The target is a TonB-dependent receptor plug domain-containing protein from Gemmatimonadota.

Target sequence: MRMNMLRMIAVMAFALAACGPAGTSAPGRGNSRLITEQEIQESPTTNLLETVQRLRPGWLTPRYHGGSRGYPAVFVGSQRYGEIDYLRNVETANVREVHFFDPVAASARFGRNVPFGVIQVIVDIGG

Starting minibinder: QPPYRPDLDDPVDRQMYDYYLKHGAEELRKRLAKVPGPKYAKIHEENVKGLREAAARQAAAAQ

A model of the two together, with the target as the first chain:
């Protein structure tokens, strides 16, 4: 009659098996595809290119598709504004959050020629 | 490039749409010249045109 006690002990040991992320400094809530408003406002930088470089440098590396090399396109809302250099023109005071979309997700969301993914900037228009 | 058609589920497009309805095209152009900035006037013009067309569609659907 000792089988039930072994089951009860084994169940308790699983409560602390975190989906333990190796990167505990990732403020994106376990998702490295988001820069939150808090992260942006706490960064000492004032243009968005420098902010992304500090917080998510991997978004700014070249990507490869079909033997071509390129960088993610930059969108504001659903409109394409340019390449990663455009981020230099965006003041962080106006930015609510920034999203990264890999090529598959970018194609599904934006439907345009985005073979290297998308960095989407969510700005505060106000009013 | 296809014409800009706002996605009203996108938070920026929704904000531009609401701003357009409240303040009109000229005030939206002035705001876009600050955020995301003045160097993109052609894109801002496309945004205003797309938002105007979206407003017309919504008004027609509400009639």
């Amino acid at each position: 009659m000792r089988m039930n006690m072994l089951r009860m002990i084994a169940v308790m040991a699983f409560a602390l098996a975190a989906c333990g992320p190796a990167g505990t400094s990732a403020p994106g809530r376990g998702n490295s595809r988001l820069i939150t408003e808090q992260e942006i406002q706490e960064s000492p930088t004032t243009n968005l290119l420098e902010t992304v470089q500090r917080l998510r440098p991997g978004w700014l590396t070249p990507r490869y598709h079909g033997g071509s090399r390129g960088y993610p396109a930059v969108f504001v809302g659903s409109q394409r504004y340019g390449e990663i250099d455009y981020l230099r023109n965006v003041e962080t005071a106006n930015v609510r959050e920034v999203h990264f979309f890999d090529p598959v997700a970018a194609s599904a969301r934006f439907g345009r020629n985005v073979p290297f993914g998308v960095i989407q900037v969510i700005v505060d228009i106000g009013g | 490039q296809p014409p800009y058609r706002p996605d009203l589920d996108d938070p920026v497009d929704r904000q531009m749409y609401d701003y357009y309805l409240k303040h009109g095209a000229e005030e939206l152009r002035k705001r876009l010249a600050k955020v995301p900035g003045p160097k993109y006037a052609k894109i801002h013009e496309e945004n205003v045109k797309g938002l105007r067309e979206a407003a017309a569609r919504q008004a027609a659907a509400a009639q």

All structures and binding effects described here come from computer prediction, not from measurement.

## Design 1

Problem: How do the mutations Y19E, K22R and Y40E compare with the starting design, our first reference?

Solution: The variant is a far poorer predicted binder, with no reliable placement on the target. In the reference, binder Tyr19 rests on target Ile125, while binder Tyr40 lies against target Tyr81 and Tyr86 and hydrogen-bonds to Asn89. Charged glutamates are probably poor substitutes for these rings. Binder Lys22 has no stable contact to lose.

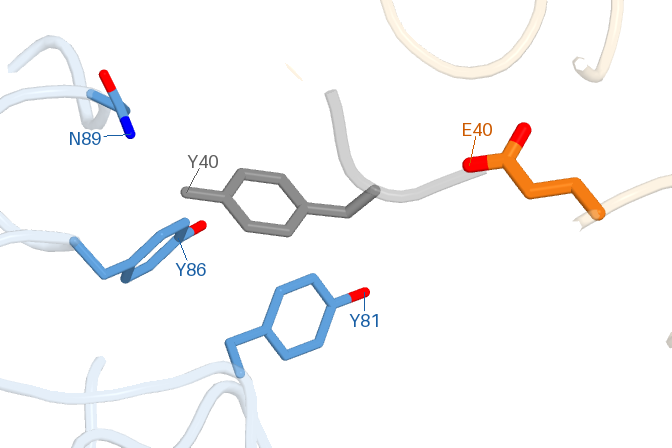
Y40E overlaid on the reference pose near target Tyr81, Tyr86 and Asn89, with the old side chain gray, the new one orange and target residues blue. In every panel, a dashed line is a polar contact in that particular model; the text follows the consensus of the predictions, so the two can differ.

## Design 2

Problem: What happens with Q1R, V35S and N47L?

Solution: This design comes out far behind in the prediction, and its pose is uncertain. Serine offers less nonpolar surface than binder Val35, which sits against target Asn94 and Val123. Leucine cannot make the hydrogen bonds from binder Asn47 to target Gln79 and Tyr81. Either could matter more than the change at the binder's free N-terminus.

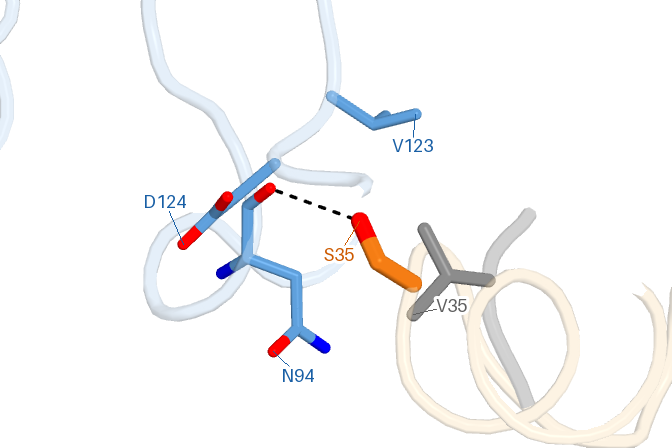
V35S beside target Asn94, Val123 and Asp124.

## Design 3

Problem: What is the effect of D10T with V12W?

Solution: The prediction is about level, so the reference stays. Binder Trp12 keeps the valine's contacts with target Gly77, Ile122 and Val123 and also reaches Val76 and Ile125. Binder Thr10 trades a salt bridge to target Arg109 for a hydrogen bond and lets go of Gln120. Hydrogen bonds to target Asn89, Asp124 and Gly126 also disappear, perhaps offsetting the extra packing.

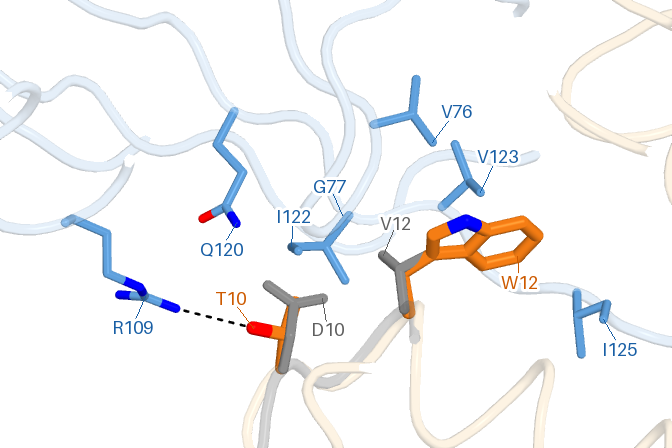
V12W and D10T among target Val76, Gly77, Arg109, Ile122 and Val123.

## Design 4

Problem: How does Q15G fare on its own?

Solution: It gives a poorer predicted binder. In the binder's first helix, Gln15 hydrogen-bonds to the target backbone at Val123, Ile125 and Gly126 and leans on Ile125. Glycine only grazes Ile125. The lost bonds are the likely cost, and glycine's flexibility may also weaken the helix.

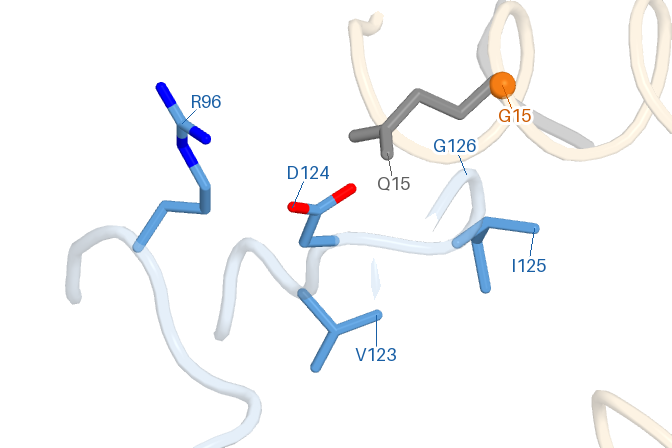
Q15G next to target Val123, Asp124, Ile125 and Gly126.

## Design 5

Problem: Where do Q1W, D13L and E46Y leave the design?

Solution: It falls far behind in the prediction, without a dependable pose. In the reference, binder Asp13 hydrogen-bonds to both the backbone and side chain of target Ser78, which leucine cannot do. Binder Glu46 bonds to target Gln79, while binder Gln1 makes no lasting contact. Losing Asp13 is a plausible cause, but it is not tested alone.

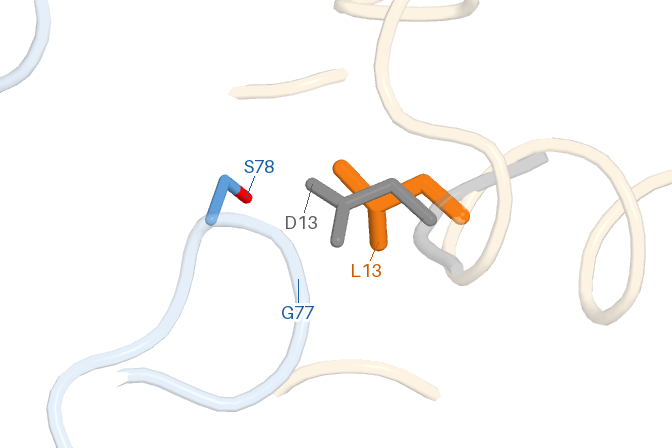
D13L near target Gly77 and Ser78.

## Design 6

Problem: What do Y4R and V12I do together?

Solution: The pair makes a much poorer predicted binder that finds no convincing position. Arginine replaces binder Tyr4, whose ring rests on target Gln79. Isoleucine enlarges binder Val12, which faces target Gly77, Ile122 and Val123. Since tryptophan fits there in design 3, size alone is an unlikely explanation, and the lost tyrosine may matter more.

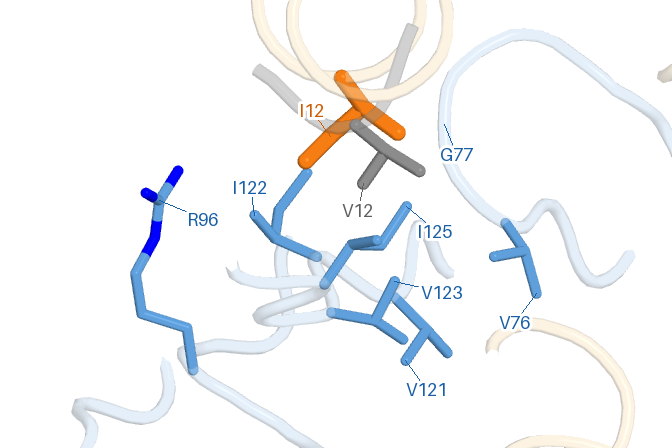
V12I facing target Gly77, Ile122 and Val123.

## Design 7

Problem: How does the binder respond to Y40R and N47Y?

Solution: Predicted binding is far poorer, and the pose is unresolved. Both binder positions meet target Tyr81 in the reference. Arginine puts a flexible, charged chain where binder Tyr40 meets the target's rings, and tyrosine may be too long to reproduce the bonds of binder Asn47.

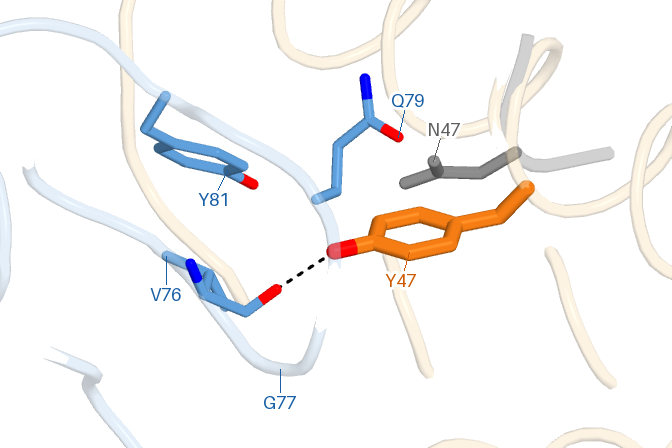
N47Y by target Gln79 and Tyr81.

## Design 8

Problem: What follows from L32Q and K39F?

Solution: The design comes out well behind in the prediction, with no trustworthy pose. Binder Leu32 only brushes target Ile125, and binder Lys39 only brushes target Asn89, so these contacts do not explain the drop. Leu32 might instead support the binder's own fold.

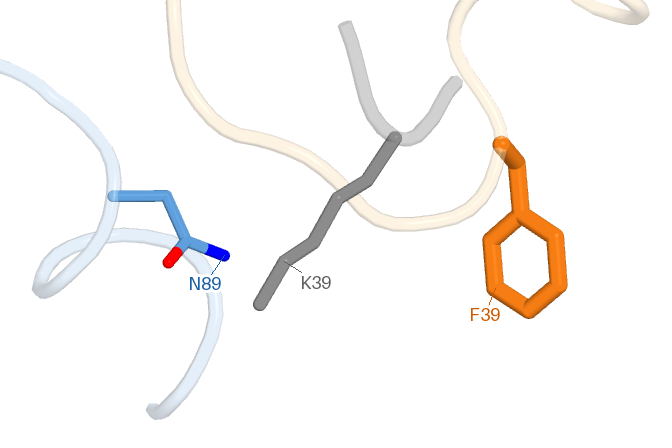
K39F overlaid on the reference pose near target Asn89.

## Design 9

Problem: How do P11A and Y40D compare with the reference?

Solution: They yield a far poorer predicted binder whose placement is uncertain. Alanine offers less surface than binder Pro11, which sits on target Ile122. A short, charged aspartate is unlikely to cover target Tyr81 and Tyr86 as binder Tyr40 does. The two effects cannot be separated.

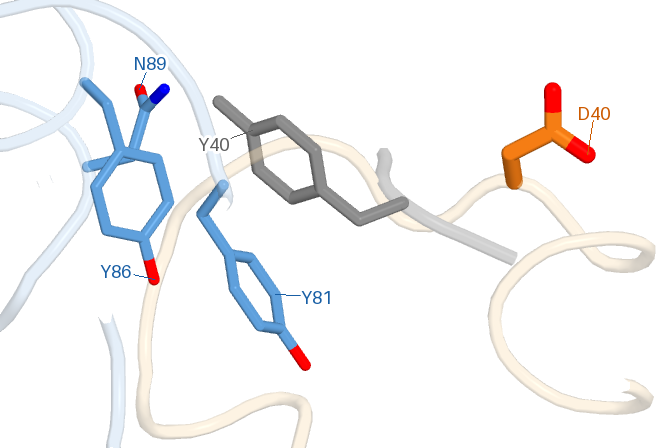
Y40D overlaid on the reference pose near target Tyr81, Tyr86 and Asn89.

## Design 10

Problem: What is the result of Y4M, D10T and P36E?

Solution: The prediction puts this design far behind and settles on no clear pose. D10T is tolerated in design 3, so suspicion falls on the other mutations. Methionine removes the binder ring that meets target Gln79, and glutamate brings a charge where binder Pro36 lies against target Tyr81.

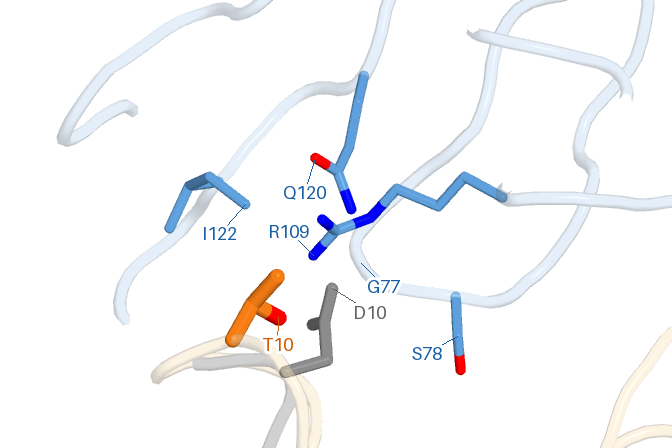
D10T near target Gly77, Arg109 and Gln120.

## Design 11

Problem: What does D10N do alone?

Solution: It makes a better predicted binder and becomes the reference. Binder Asn10 stays against target Gly77 but gives up the salt bridge to Arg109 and the hydrogen bond to Gln120. Binder Arg31 also loses its bond to target Asp124. In exchange, binder Tyr4 and Asp13 settle against target Ser78, and binder Val12 reaches target Val76. The neutral amide may allow a closer fit that outweighs the charge pair.

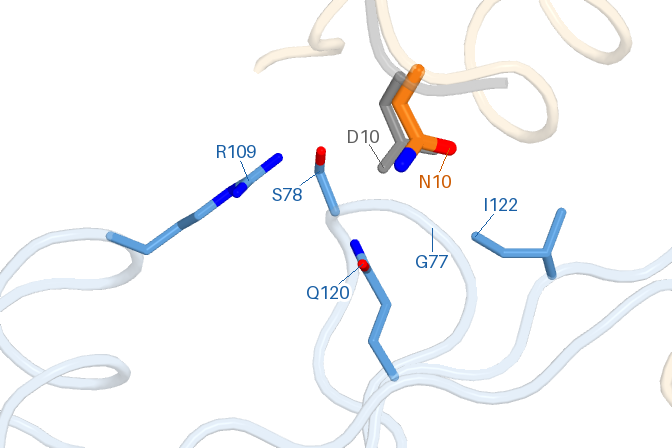
D10N beside target Gly77, Ser78, Arg109 and Gln120.

## Design 12

Problem: With Asn10 in the binder, how do V12T, R31K and P36S fare?

Solution: The design comes out ahead in the prediction, and all three mutations carry forward. Threonine resembles valine in shape but has a hydroxyl. Binder Thr12 loses packing on target Val76 and Ile122 but hydrogen-bonds to the Val123 backbone, which binder Gln15 releases.

Binder Lys31 holds target Ile125 as arginine did, and binder Ser36 only skims target Tyr81, Tyr86 and Asn89. Binder Asp13 and Tyr40 gain packing on target Gly77 and Asn89, respectively. No single mutation can be credited.

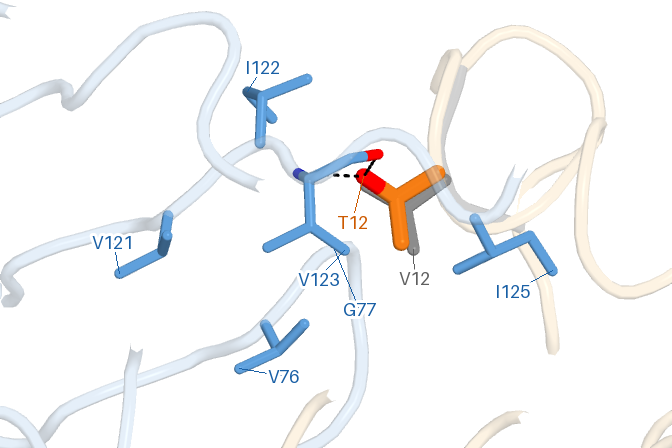
V12T near target Val76, Gly77, Ile122 and Val123.

## Design 13

Problem: What comes of adding V35H and I43M?

Solution: This is a poorer predicted binder than the reference. Binder His35 keeps target Asn94 and gains packing and a backbone hydrogen bond at Ile125, but binder Lys31 stops packing there. Binder Met43 keeps target Tyr81 and loses Gln79, while binder His44 slips off Tyr81. The new contacts seem to come at the expense of more useful ones.

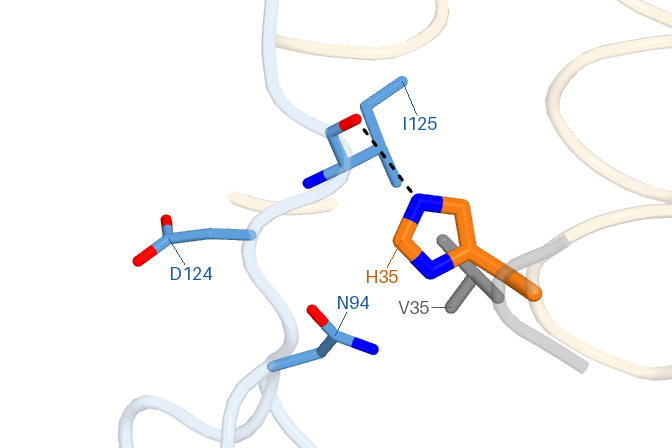
V35H by target Asn94, Asp124 and Ile125.

## Design 14

Problem: What changes with P2Q and H23W?

Solution: The design ends up far behind in the prediction. Binder Trp23 lies on target Ile125 and Gly126, where histidine only grazed Gly127, and the backbone of binder Gln2 bonds to target Gln79. However, binder Tyr4, Asn10 and Pro11 lose their packing on target Ser78, Gly77 and Ile122, respectively. Removing a rigid proline or adding a bulky ring may shift the binder's N-terminal region.

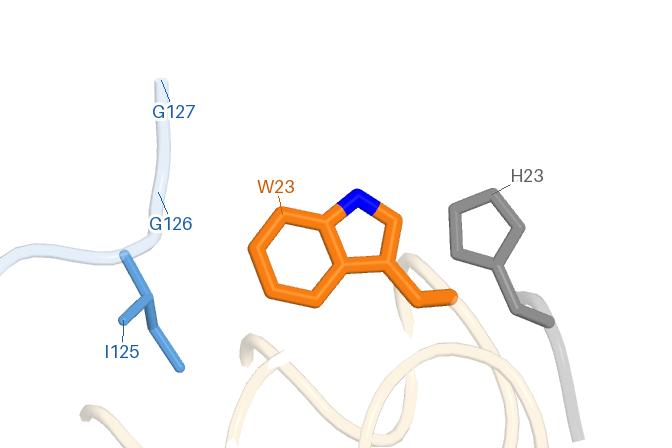
H23W alongside target Ile125, Gly126 and Gly127.

## Design 15

Problem: How does the single mutation E46H compare?

Solution: It gives a much poorer predicted binder. In this reference, binder Glu46 in the third helix makes only glancing contact with target Gln79, and so does histidine. The contacts leave the result unexplained, though the negative charge or glutamate's preference for helices could matter.

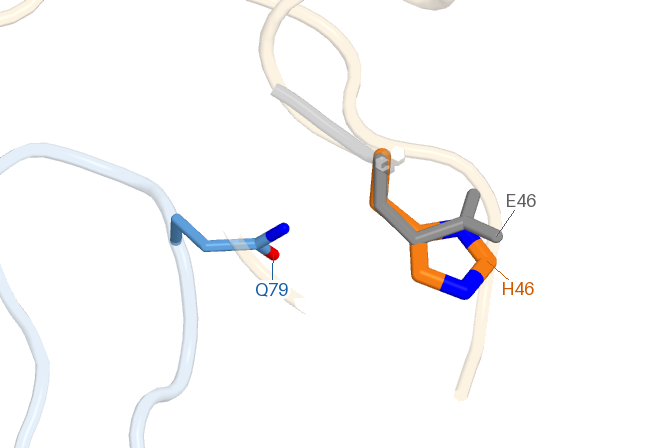
E46H near target Gln79.

## Design 16

Problem: What happens when N10D, T12V and S36P restore three starting residues?

Solution: The design comes out far behind in the prediction. Binder Asp10 regains target Arg109 and Gln120, and binder Asp7 also forms a salt bridge with Arg109. Binder Pro36 rests on target Tyr81 and Tyr86. Binder Val12 recovers target Ile122, while the bond to the Val123 backbone passes back to binder Gln15.

Packing by binder Tyr4, Asp13 and Tyr40 is lost at target Ser78, Gly77 and Asn89, respectively. As in design 11, close fit appears to count for more than salt bridges.

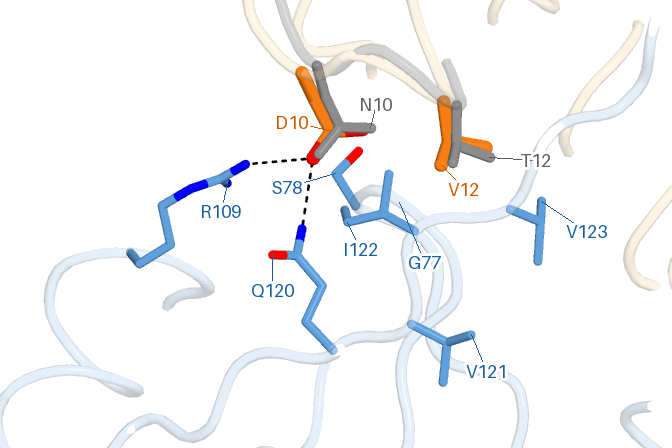
T12V and N10D among target Gly77, Arg109, Gln120, Ile122 and Val123.

## Design 17

Problem: What is the effect of E27A and A41P?

Solution: The result is a better predicted binder and the new reference. Neither position touches the target consistently, before or after, so contacts do not account for the gain. Alanine may stabilize the binder's second helix, and proline at the start of its third may steady neighboring Tyr40.

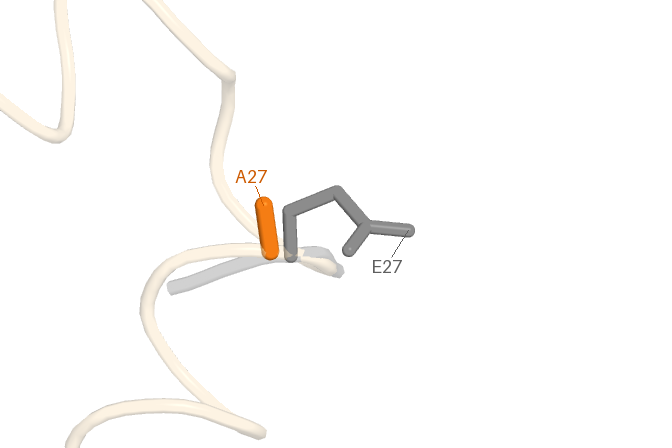
E27A, with no target residue close enough to draw.

## Design 18

Problem: How do Y19K and Y40L fare against this reference?

Solution: Predicted binding is far poorer. Binder Tyr19 covers target Ile125 and Gly127, whereas lysine only brushes Ile125 and Gly126. Binder Leu40 scarcely reaches target Tyr81 and loses Tyr86 and Asn89. Binder Ser36 and His44 also lose packing on Tyr81, and binder His23 loses its bond to target Gly127. Nonpolar character alone seems insufficient at position 40, though Y19K may share the cost.

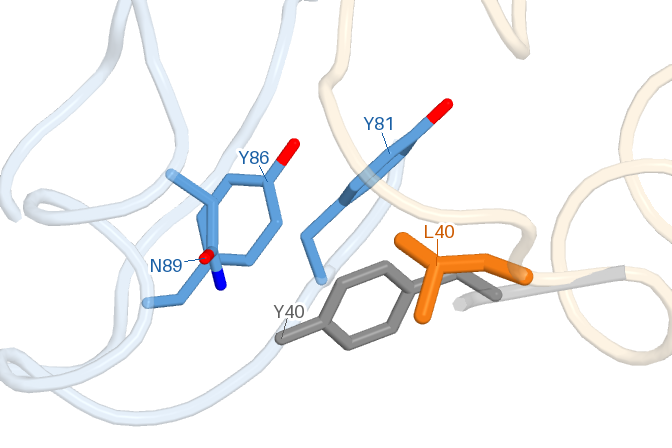
Y40L near target Tyr81, Tyr86 and Asn89.

## The final design

Design 17 is the best overall, a far better predicted binder than the start, with a confidently modelled interface. It carries D10N, V12T, E27A, R31K, P36S and A41P.

Final sequence: QPPYRPDLDNPTDRQMYDYYLKHGAEALRKKLAKVSGPKYPKIHEENVKGLREAAARQAAAAQ

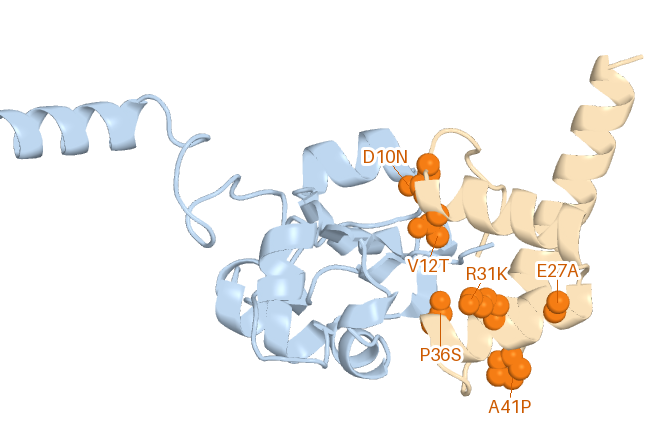
The final complex, with the target pale blue, the binder pale orange and side chains that differ from the start as orange spheres.

## What this target wants

Around target Gly77, Ser78 and Gln79, the predictions favor a close, largely polar fit: neutral Asn10 on the binder, Asp13 and Asn47 for hydrogen bonds, and the ring of Tyr4.

Along target residues 122 to 127, they favor backbone hydrogen bonds from binder Thr12, Gln15, His23 and Lys31, supported by nonpolar packing from Pro11, Met16, Tyr19 and Val35.

At target Tyr81, Tyr86 and Asn89, they favor binder Tyr40, which offers both a ring and a hydroxyl, flanked by Ser36, Ile43 and His44.

The predictions disfavor glycine at binder position 15, histidine at 46, and aspartate at 10 despite its salt bridge. Every design that replaces binder Tyr4, Tyr19, Tyr40 or Asn47 falls far behind, although each includes other mutations. Larger side chains that gain contacts while displacing their neighbors bring no predicted benefit.